Student: The target is the divalent cation tolerance protein CutA from Actinospica: MDDCVMIIAGFPSEDDAHSAVHAAVADEAAARARLLGKRLTTWRGPDGRTTEEFEWTAAFETVILKRADVAGLIRRFHGNADTAACASVRNGESDYQTWVHSATGT

The starting minibinder is: SFSFDDIEKYEDVFDKLISLARRLGVAVELDVPAEYLEEVGEYLKKNPDKDPKEIVEYLKENFGVEKYILN

Folding the sequences together gives this model.
């Protein structure tokens, strides 16, 4: 059974995140995609100063075979590809789902 | 085992992973095996100022983390 993966990414605007979520499900790249909410993000900027900004986090549940499709959507809809970054969690033992495979055509 | 419905439980770990990915380079993805998510979180919490490349090598060696570039 192929592993499932959840991909979590922050987007610079709610519209960007919402578009990515809708496209992922519409394209069958993900079985489910969720807009999780707004979070304050802090990092060190290029001038060495602390930068803070809000991001809109979304989660995409898919199969390993479709990981690249989701990654492409994240990069396309991020609005600033240079800051497009994400975390993902792979689950090698999942009974949740024949549904994930079904919803992604795999 | 880990459930994708428990995402709220791990928000801090995900925030730290995304921050680390941004420090590593452009369009980086950090992929964690679900069984090690808590241990990864603890390591990141204990090593906030460590060099990002050293952090990633430790995570790869000990917790099966993989690094990808988004396309």
């Amino acid at each position: 059974m192929d592993d499932c993966v959840m991909i979590i990414a922050g987007f610079p605007s709610e519209d960007d995140a919402h578009s990515a979520v809708h496209a992922a499900v519409a394209d069958e790249a993900a079985a489910r995609a969720r807009l999780l909410g707004k979070r304050l993000t802090t990092w060190r900027g290029p001038d060495g100063r602390t930068t803070e900004e809000f991001e809109w986090t979304a989660a995409f549940e898919t199969v390993i075979l479709k990981r690249a499709d989701v990654a492409g959507l994240i990069r396309r809809f991020h609005g600033n590809a240079d800051t497009a970054a994400c975390a993902s969690v792979r689950n090698g033992e999942s009974d949740y789902q024949t549904w994930v495979h079904s919803a992604t055509g795999t | 085992s880990f459930s994708f419905d428990d995402i709220e439980k791990y928000e801090d770990v995900f925030d730290k992973l995304i921050s680390l990915a941004r420090r590593l380079g452009v369009a980086v993805e950090l992929d964690v095996p679900a069984e090690y998510l808590e241990e990864v979180g603890e390591y990141l919490k204990k090593n906030p100022d460590k060099d990002p490349k050293e952090i990633v090598e430790y995570l790869k060696e000990n917790f099966g983390v993989e690094k990808y570039i988004l396309n």

All structures and binding effects here are computed predictions, not measurements.

In the binder, Arg22 forms a salt bridge with the target's Glu55 and a hydrogen bond to its Thr83 backbone. Ala27 touches the target's Arg75 and pairs backbones with its Ala84. Do you think R22Q/A27I pushes predicted affinity up or down?

Tutor: Down. Gln22 hydrogen-bonds to Glu55 but loses the charge pairing and Thr83. Ile27 rests against the target's Ala81, Asp82 and Ala84 without the backbone bond. Either substitution could be responsible.

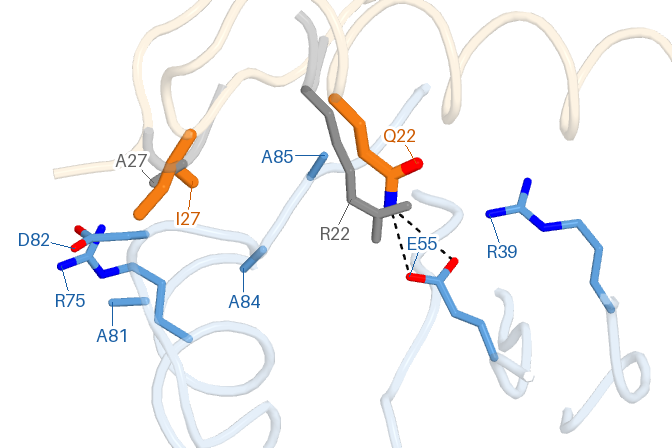
R22Q/A27I near the target's Glu55, Arg75 and Ala84, with old side chains gray, new ones orange and target residues blue. Dashes in these pictures mark polar contacts in a single prediction; a bond that most other predictions lack is treated as absent in the text.

Student: The binder's Leu70 nestles against the target's Ala71, Ala84, Ala85 and Cys86, and its backbone bonds to Arg75. Is L70V predicted to bind more strongly?

Tutor: No, more weakly. Val70 retains only Ala71, probably because it is too short to span this hydrophobic patch.

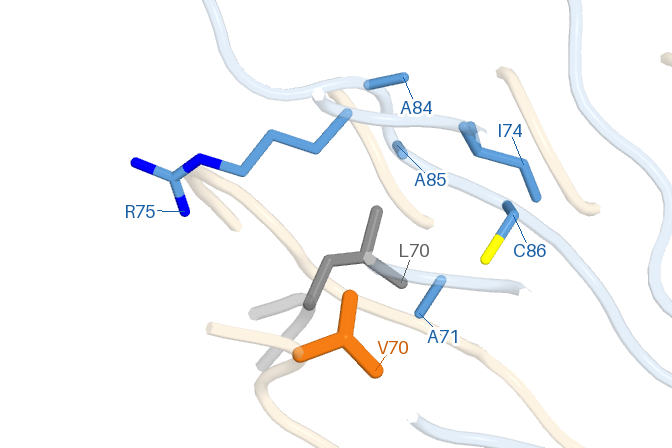
L70V with the target's Ala71, Arg75, Ala84, Ala85 and Cys86.

Student: The binder's Glu66 only grazes the target's Arg90. Up, down, or flat: predicted binding after E66F?

Tutor: Down. Phe66 lies against Arg90, but binder residues Phe4 and Leu70 lose some packing. An added contact need not be a net gain.

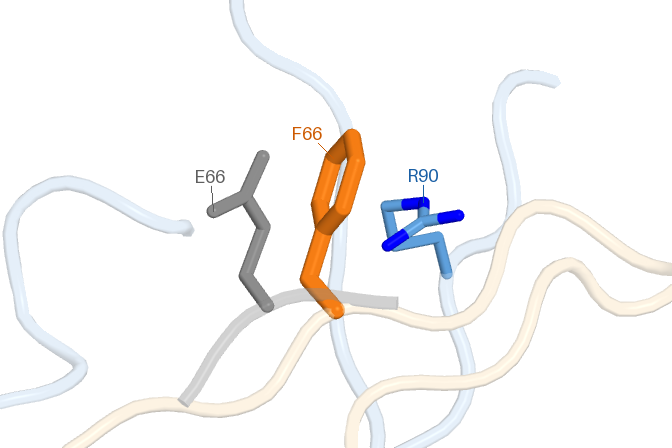
E66F beside the target's Arg90.

Student: The binder's Phe4 contacts the target's Val5, Met6, Glu61, Asn91 and Tyr96, and its backbone bonds to Arg34. Binder Leu30 pairs backbones with the target's Cys86 and Ser88. Which way does F4I/L30Y move predicted affinity?

Tutor: Far down. Ile4 touches only Arg34, while Tyr30 keeps the strand pairing. The lost aromatic surface at 4 or the added bulk at 30 could be to blame.

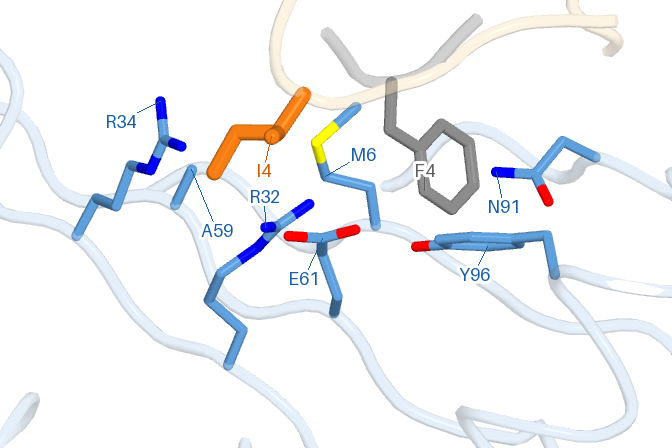
The F4I substitution with the target's Met6, Arg34, Glu61, Asn91 and Tyr96.

Student: In the binder's first helix, Ile18 sits against the target's Ile8 and Cys86, and Arg22 bonds to its Glu55 and Thr83. Is I18P/R22E expected to bind more strongly?

Tutor: No, far more weakly. Pro18 touches the target's Ile8 and Ala9, but proline tends to disrupt helices. Glu22 hydrogen-bonds to the target's His78, yet brings a like charge close to Glu55. Both plausibly hurt.

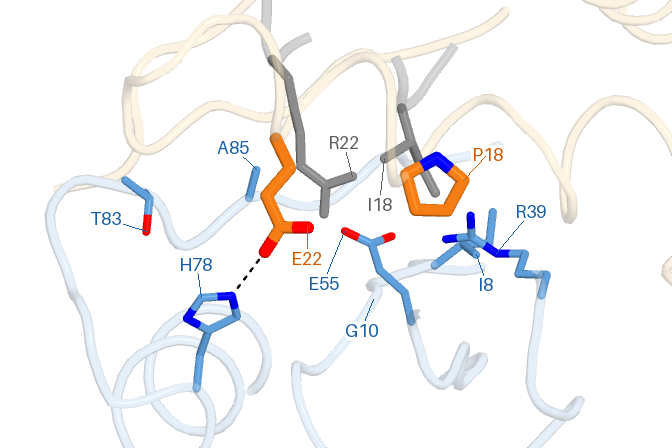
I18P/R22E with the target's Ile8, Glu55, His78 and Thr83.

Student: R22V alone replaces that same binder partner of Glu55 and Thr83. Is predicted binding up, down, or flat?

Tutor: Down. Val22 merely brushes the target's Trp43 and Ala85. This isolates the position and suggests that arginine's reach and positive charge matter.

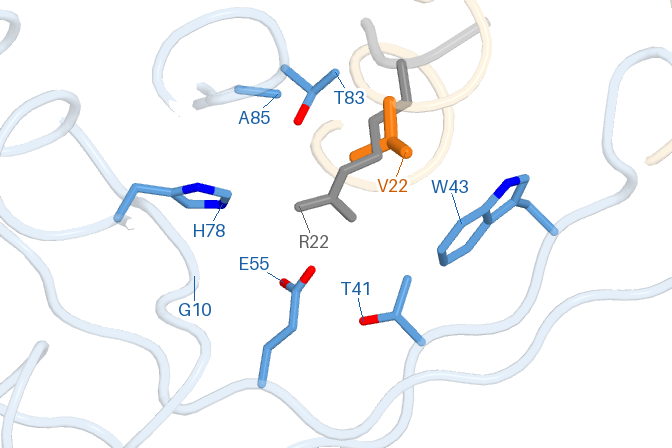
R22V with the target's Trp43, Glu55, Thr83 and Ala85.

Student: Binder loop residue Ala34 pairs backbones with the target's Arg90 and touches its Asn91. I'd welcome your opinion on whether A34W raises or lowers predicted affinity.

Tutor: It lowers it sharply. The complex has no reliable modelled arrangement, so I can't describe new contacts. Tryptophan may be too large where the backbones approach so closely.

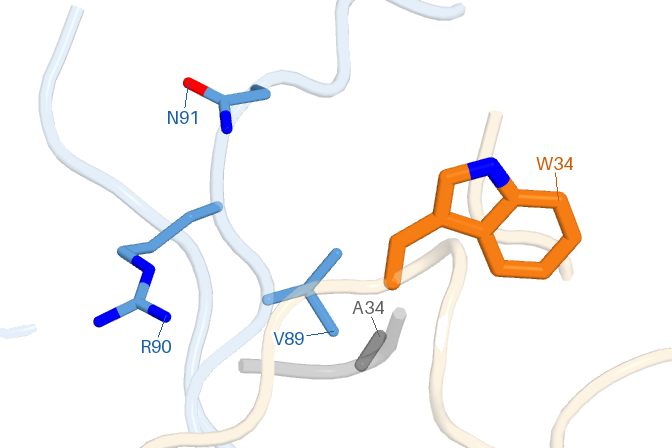
A34W with the target's Val89, Arg90 and Asn91.

Student: The binder's Ile18 meets the target's Ile8 and Cys86, while binder Asn71 skims the target's Ala71, Gly72 and Arg75. Is I18D/N71Y predicted to bind more strongly?

Tutor: No, more weakly. Asp18 leaves both partners for the target's Ala84, and Tyr71 only grazes its Arg75 and Asp82. I suspect the charge placed on a hydrophobic surface, though the effects aren't separated.

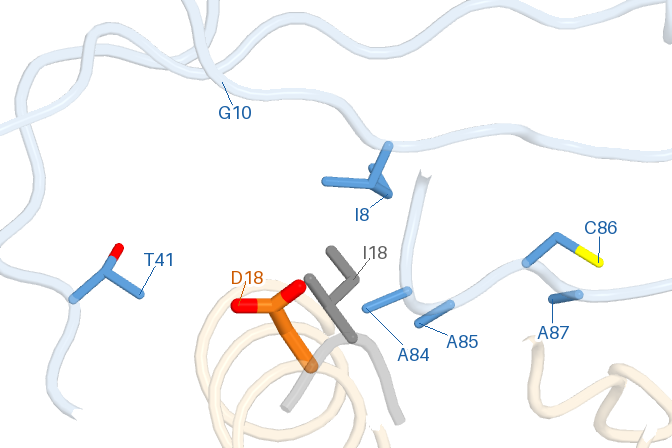
The I18D substitution with the target's Ile8, Ala84 and Cys86.

Student: The binder's Ala21 lightly touches the target's Ala85 and Cys86, and binder Ala27 has its contacts with Arg75 and Ala84. Up, down, or flat: computed binding after A21Y/A27Y?

Tutor: Down. Tyr21 lies along the target's Thr83, Ala84 and Ala85, but Tyr27 loses the backbone bond and just brushes its Asp82. Binder Ile18 also leaves Cys86. Perhaps the rings crowd this target loop.

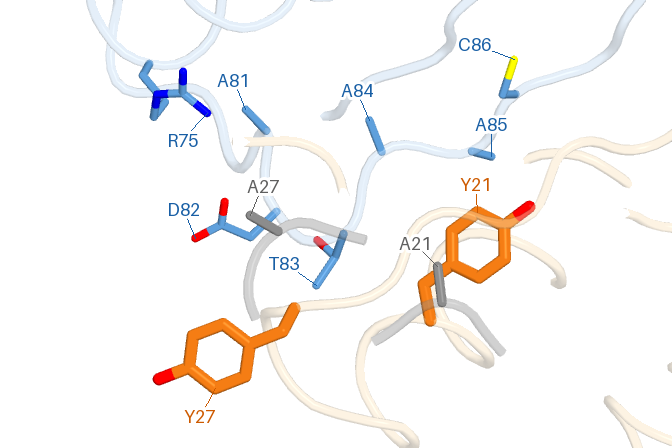
A21Y/A27Y with the target's Arg75, Asp82, Thr83, Ala84 and Ala85.

Student: Back to the binder's Glu66, at the fringe of the target's Arg90. Does E66Q push predicted affinity up or down?

Tutor: Neither direction, it seems. Gln66 is just as loosely in touch with Arg90. The charge appears dispensable, so phenylalanine's cost more likely came from its bulk or hydrophobicity.

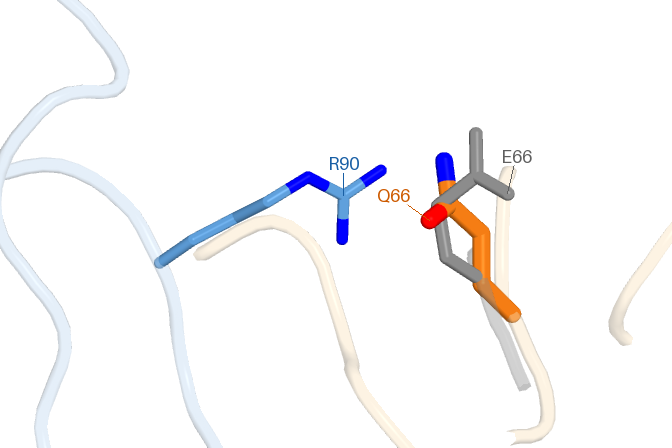
E66Q beside the target's Arg90.

Student: Binder Asn71 makes only glancing contact with the target's Ala71, Gly72 and Arg75. Is N71L predicted to bind more strongly?

Tutor: No, it appears comparable. Leu71 only skims Arg75, so this terminal position probably contributes little.

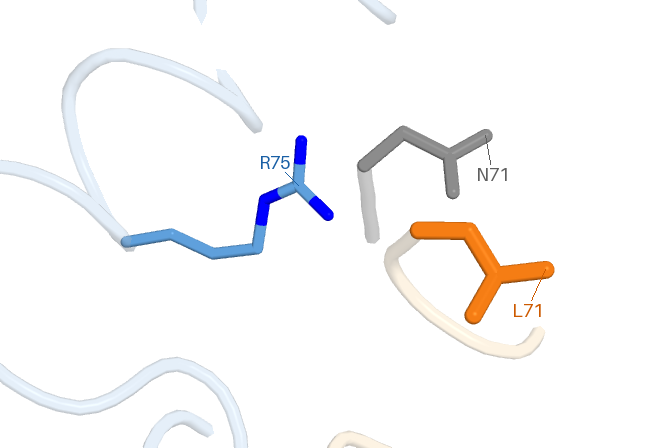
N71L beside the target's Arg75.

Student: Leu37, in the binder's second helix, leans on the target's Val89. Up, down, or flat: modelled binding after L37E?

Tutor: Down. Glu37 makes no lasting target contact, and binder Phe2 loses the target's Met6 and Val89. A carboxylate presumably suits this hydrophobic cluster poorly.

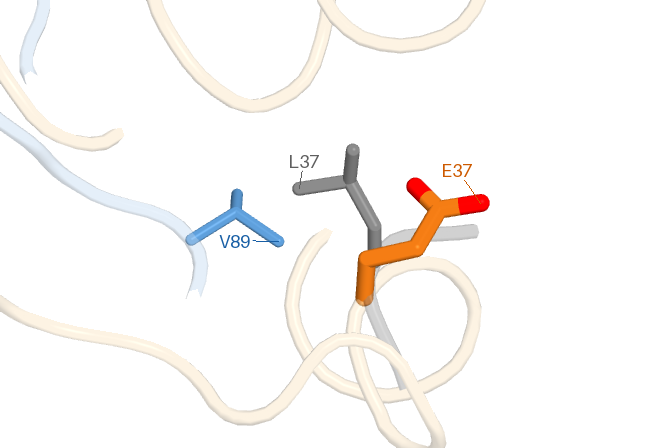
L37E near the target's Val89.

Student: The binder's Leu30 meets the target's Cys86 and Ser88 through backbone hydrogen bonds. What's your view of L30F: does predicted affinity rise or fall?

Tutor: It falls steeply. Phe30 keeps those bonds, but binder Ile18 loses Cys86 and binder Gly64 loses its bond to the target's Arg90. The ring may disturb the binder's own packing, which would also fit the variant containing Tyr30.

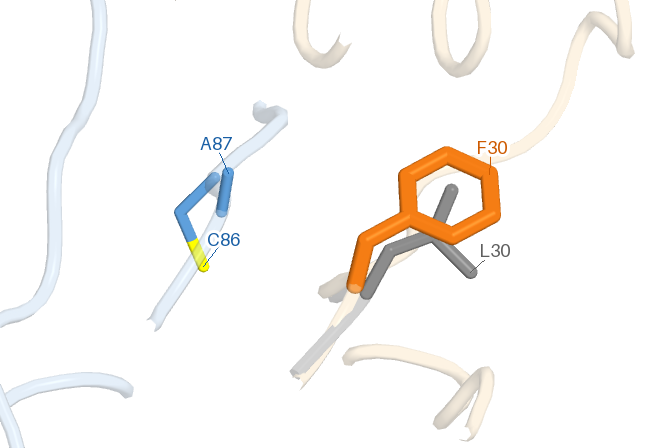
L30F with the target's Cys86 and Ala87.

Student: Binder Phe14 covers the target's Met6, Ile8 and Val89, and binder Val32 pairs backbones with its Ser88 and Arg90. Is F14M/V32P expected to bind more strongly?

Tutor: No, much more weakly. Met14 keeps Ile8 but trades the others for the target's Ala87 and Ser88. Pro32 touches Val89 and keeps the Arg90 bond but loses the one to Ser88, as fits a residue with no amide hydrogen. Either change could drive the drop.

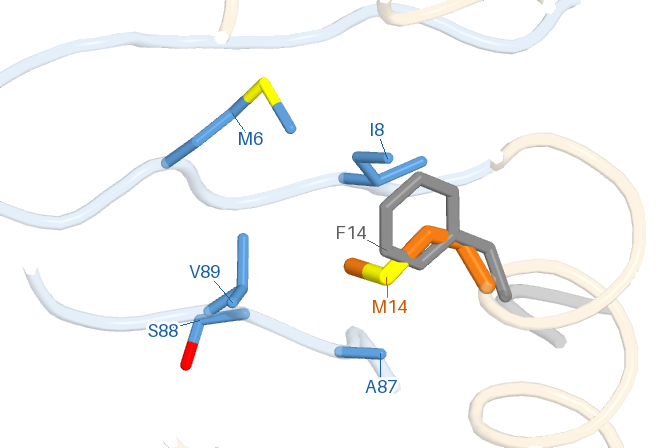
The F14M substitution with the target's Met6, Ile8, Ala87, Ser88 and Val89.

Student: L37Y again replaces the binder leucine resting on the target's Val89. Is predicted binding up, down, or flat?

Tutor: Down. Tyr37 still touches Val89, while binder Arg22 loses its bond to the target's Thr83. The local contacts don't explain this well, though both replacements at 37 are more polar than leucine.

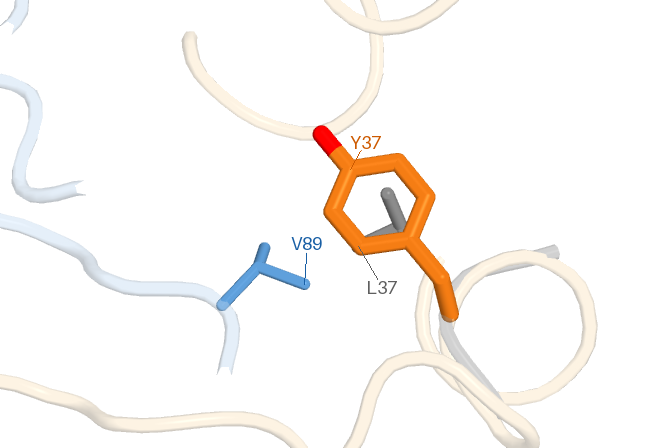
L37Y near the target's Val89.

Student: The binder's Ile7 contacts the target's Met6 and Leu36, and the backbone of binder Gly64 bonds to its Arg90. I'd welcome your opinion on whether I7F/G64D pushes predicted affinity up or down.

Tutor: Up, so this replaces the starting design as the running best. Phe7 sits against the target's Ile8 and Leu36, and Asp64 adds a salt bridge to Arg90 while keeping the backbone bond. Binder Phe4 gives up the target's Val5 and Asn91, and now lies against Arg34 instead of bonding to it. Fuller hydrophobic packing or the new charge pair could explain the gain.

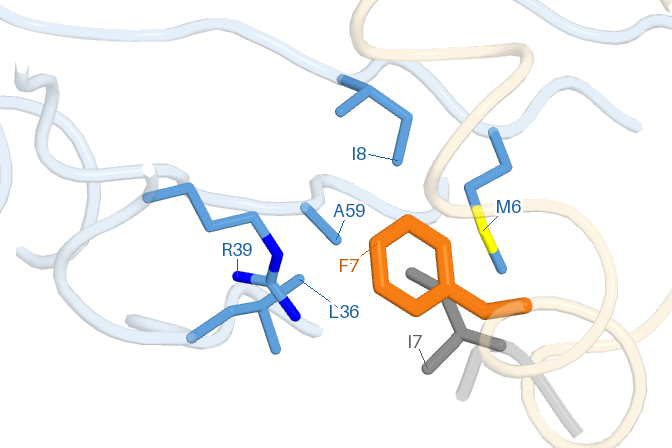
The I7F substitution with the target's Met6, Ile8 and Leu36.

Student: With I7F/G64D carried forward, consider binder Leu30, the backbone partner of the target's Cys86 and Ser88. Is L30I predicted to bind more strongly than the running best?

Tutor: Yes, it appears to, and it is kept. Ile30 preserves the pairing, and binder Ser19 and Pro48 gain hydrogen bonds with the target's Arg44. Isoleucine favors strands and is less bulky than the aromatics, so it may settle the binder's fold better. Its own target contacts don't explain the gain.

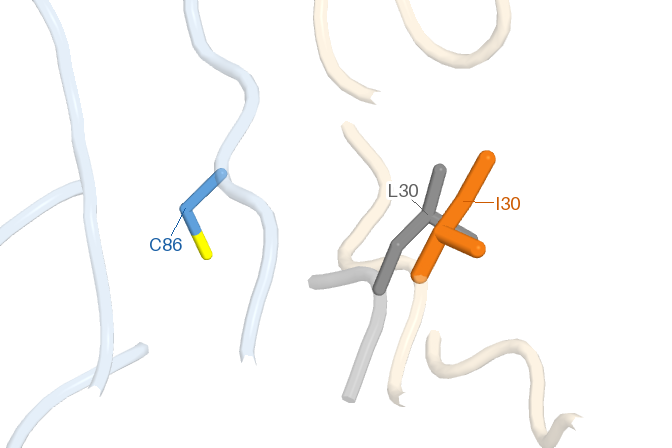
L30I beside the target's Cys86.

Student: Which design is best overall?

Tutor: The one carrying I7F/L30I/G64D, with a confidently modelled interface and predicted binding far better than at the start: SFSFDDFEKYEDVFDKLISLARRLGVAVEIDVPAEYLEEVGEYLKKNPDKDPKEIVEYLKENFDVEKYILN

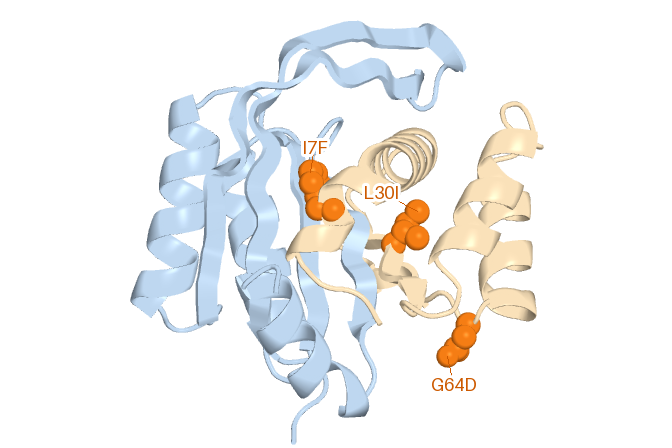
The final complex, with the target pale blue, the binder pale orange and side chains that differ from the start as orange spheres.

Student: What does this target want from a binder?

Tutor: The predictions favor a binder strand, residues 28 to 32 and continuing into Ala34, paired with the target's backbone from Cys86 to Arg90. They prefer isoleucine at 30 and alanine over tryptophan at 34. Aromatics at 30 fare badly, and proline at 32 removes a pairing bond.

Beside that strand, they favor hydrophobic cover for the target's Met6, Ile8, Leu36 and Val89, supplied by the binder's Phe2, Phe4, Phe7, Phe14, Ile18 and Leu37. Binder Leu70 seems to need its length to span the target's Ala71 and its Ala84 to Cys86 stretch.

Around the edges, they favor complementary charges. Binder Arg22 meets the target's Glu55, while the target's Arg39 pairs with binder Glu11 and Asp15, Arg44 with Asp49, Arg67 with Glu29, and Arg90 with Asp31 and Asp64. Binder positions 66 and 71 tolerate glutamine and leucine, respectively.

The predictions argue against phenylalanine at 66, losing Arg22, or putting glutamate or tyrosine at 37. Less certainly, since these substitutions came in pairs, they also discourage proline or aspartate at 18 and bulky residues at 21 and 27.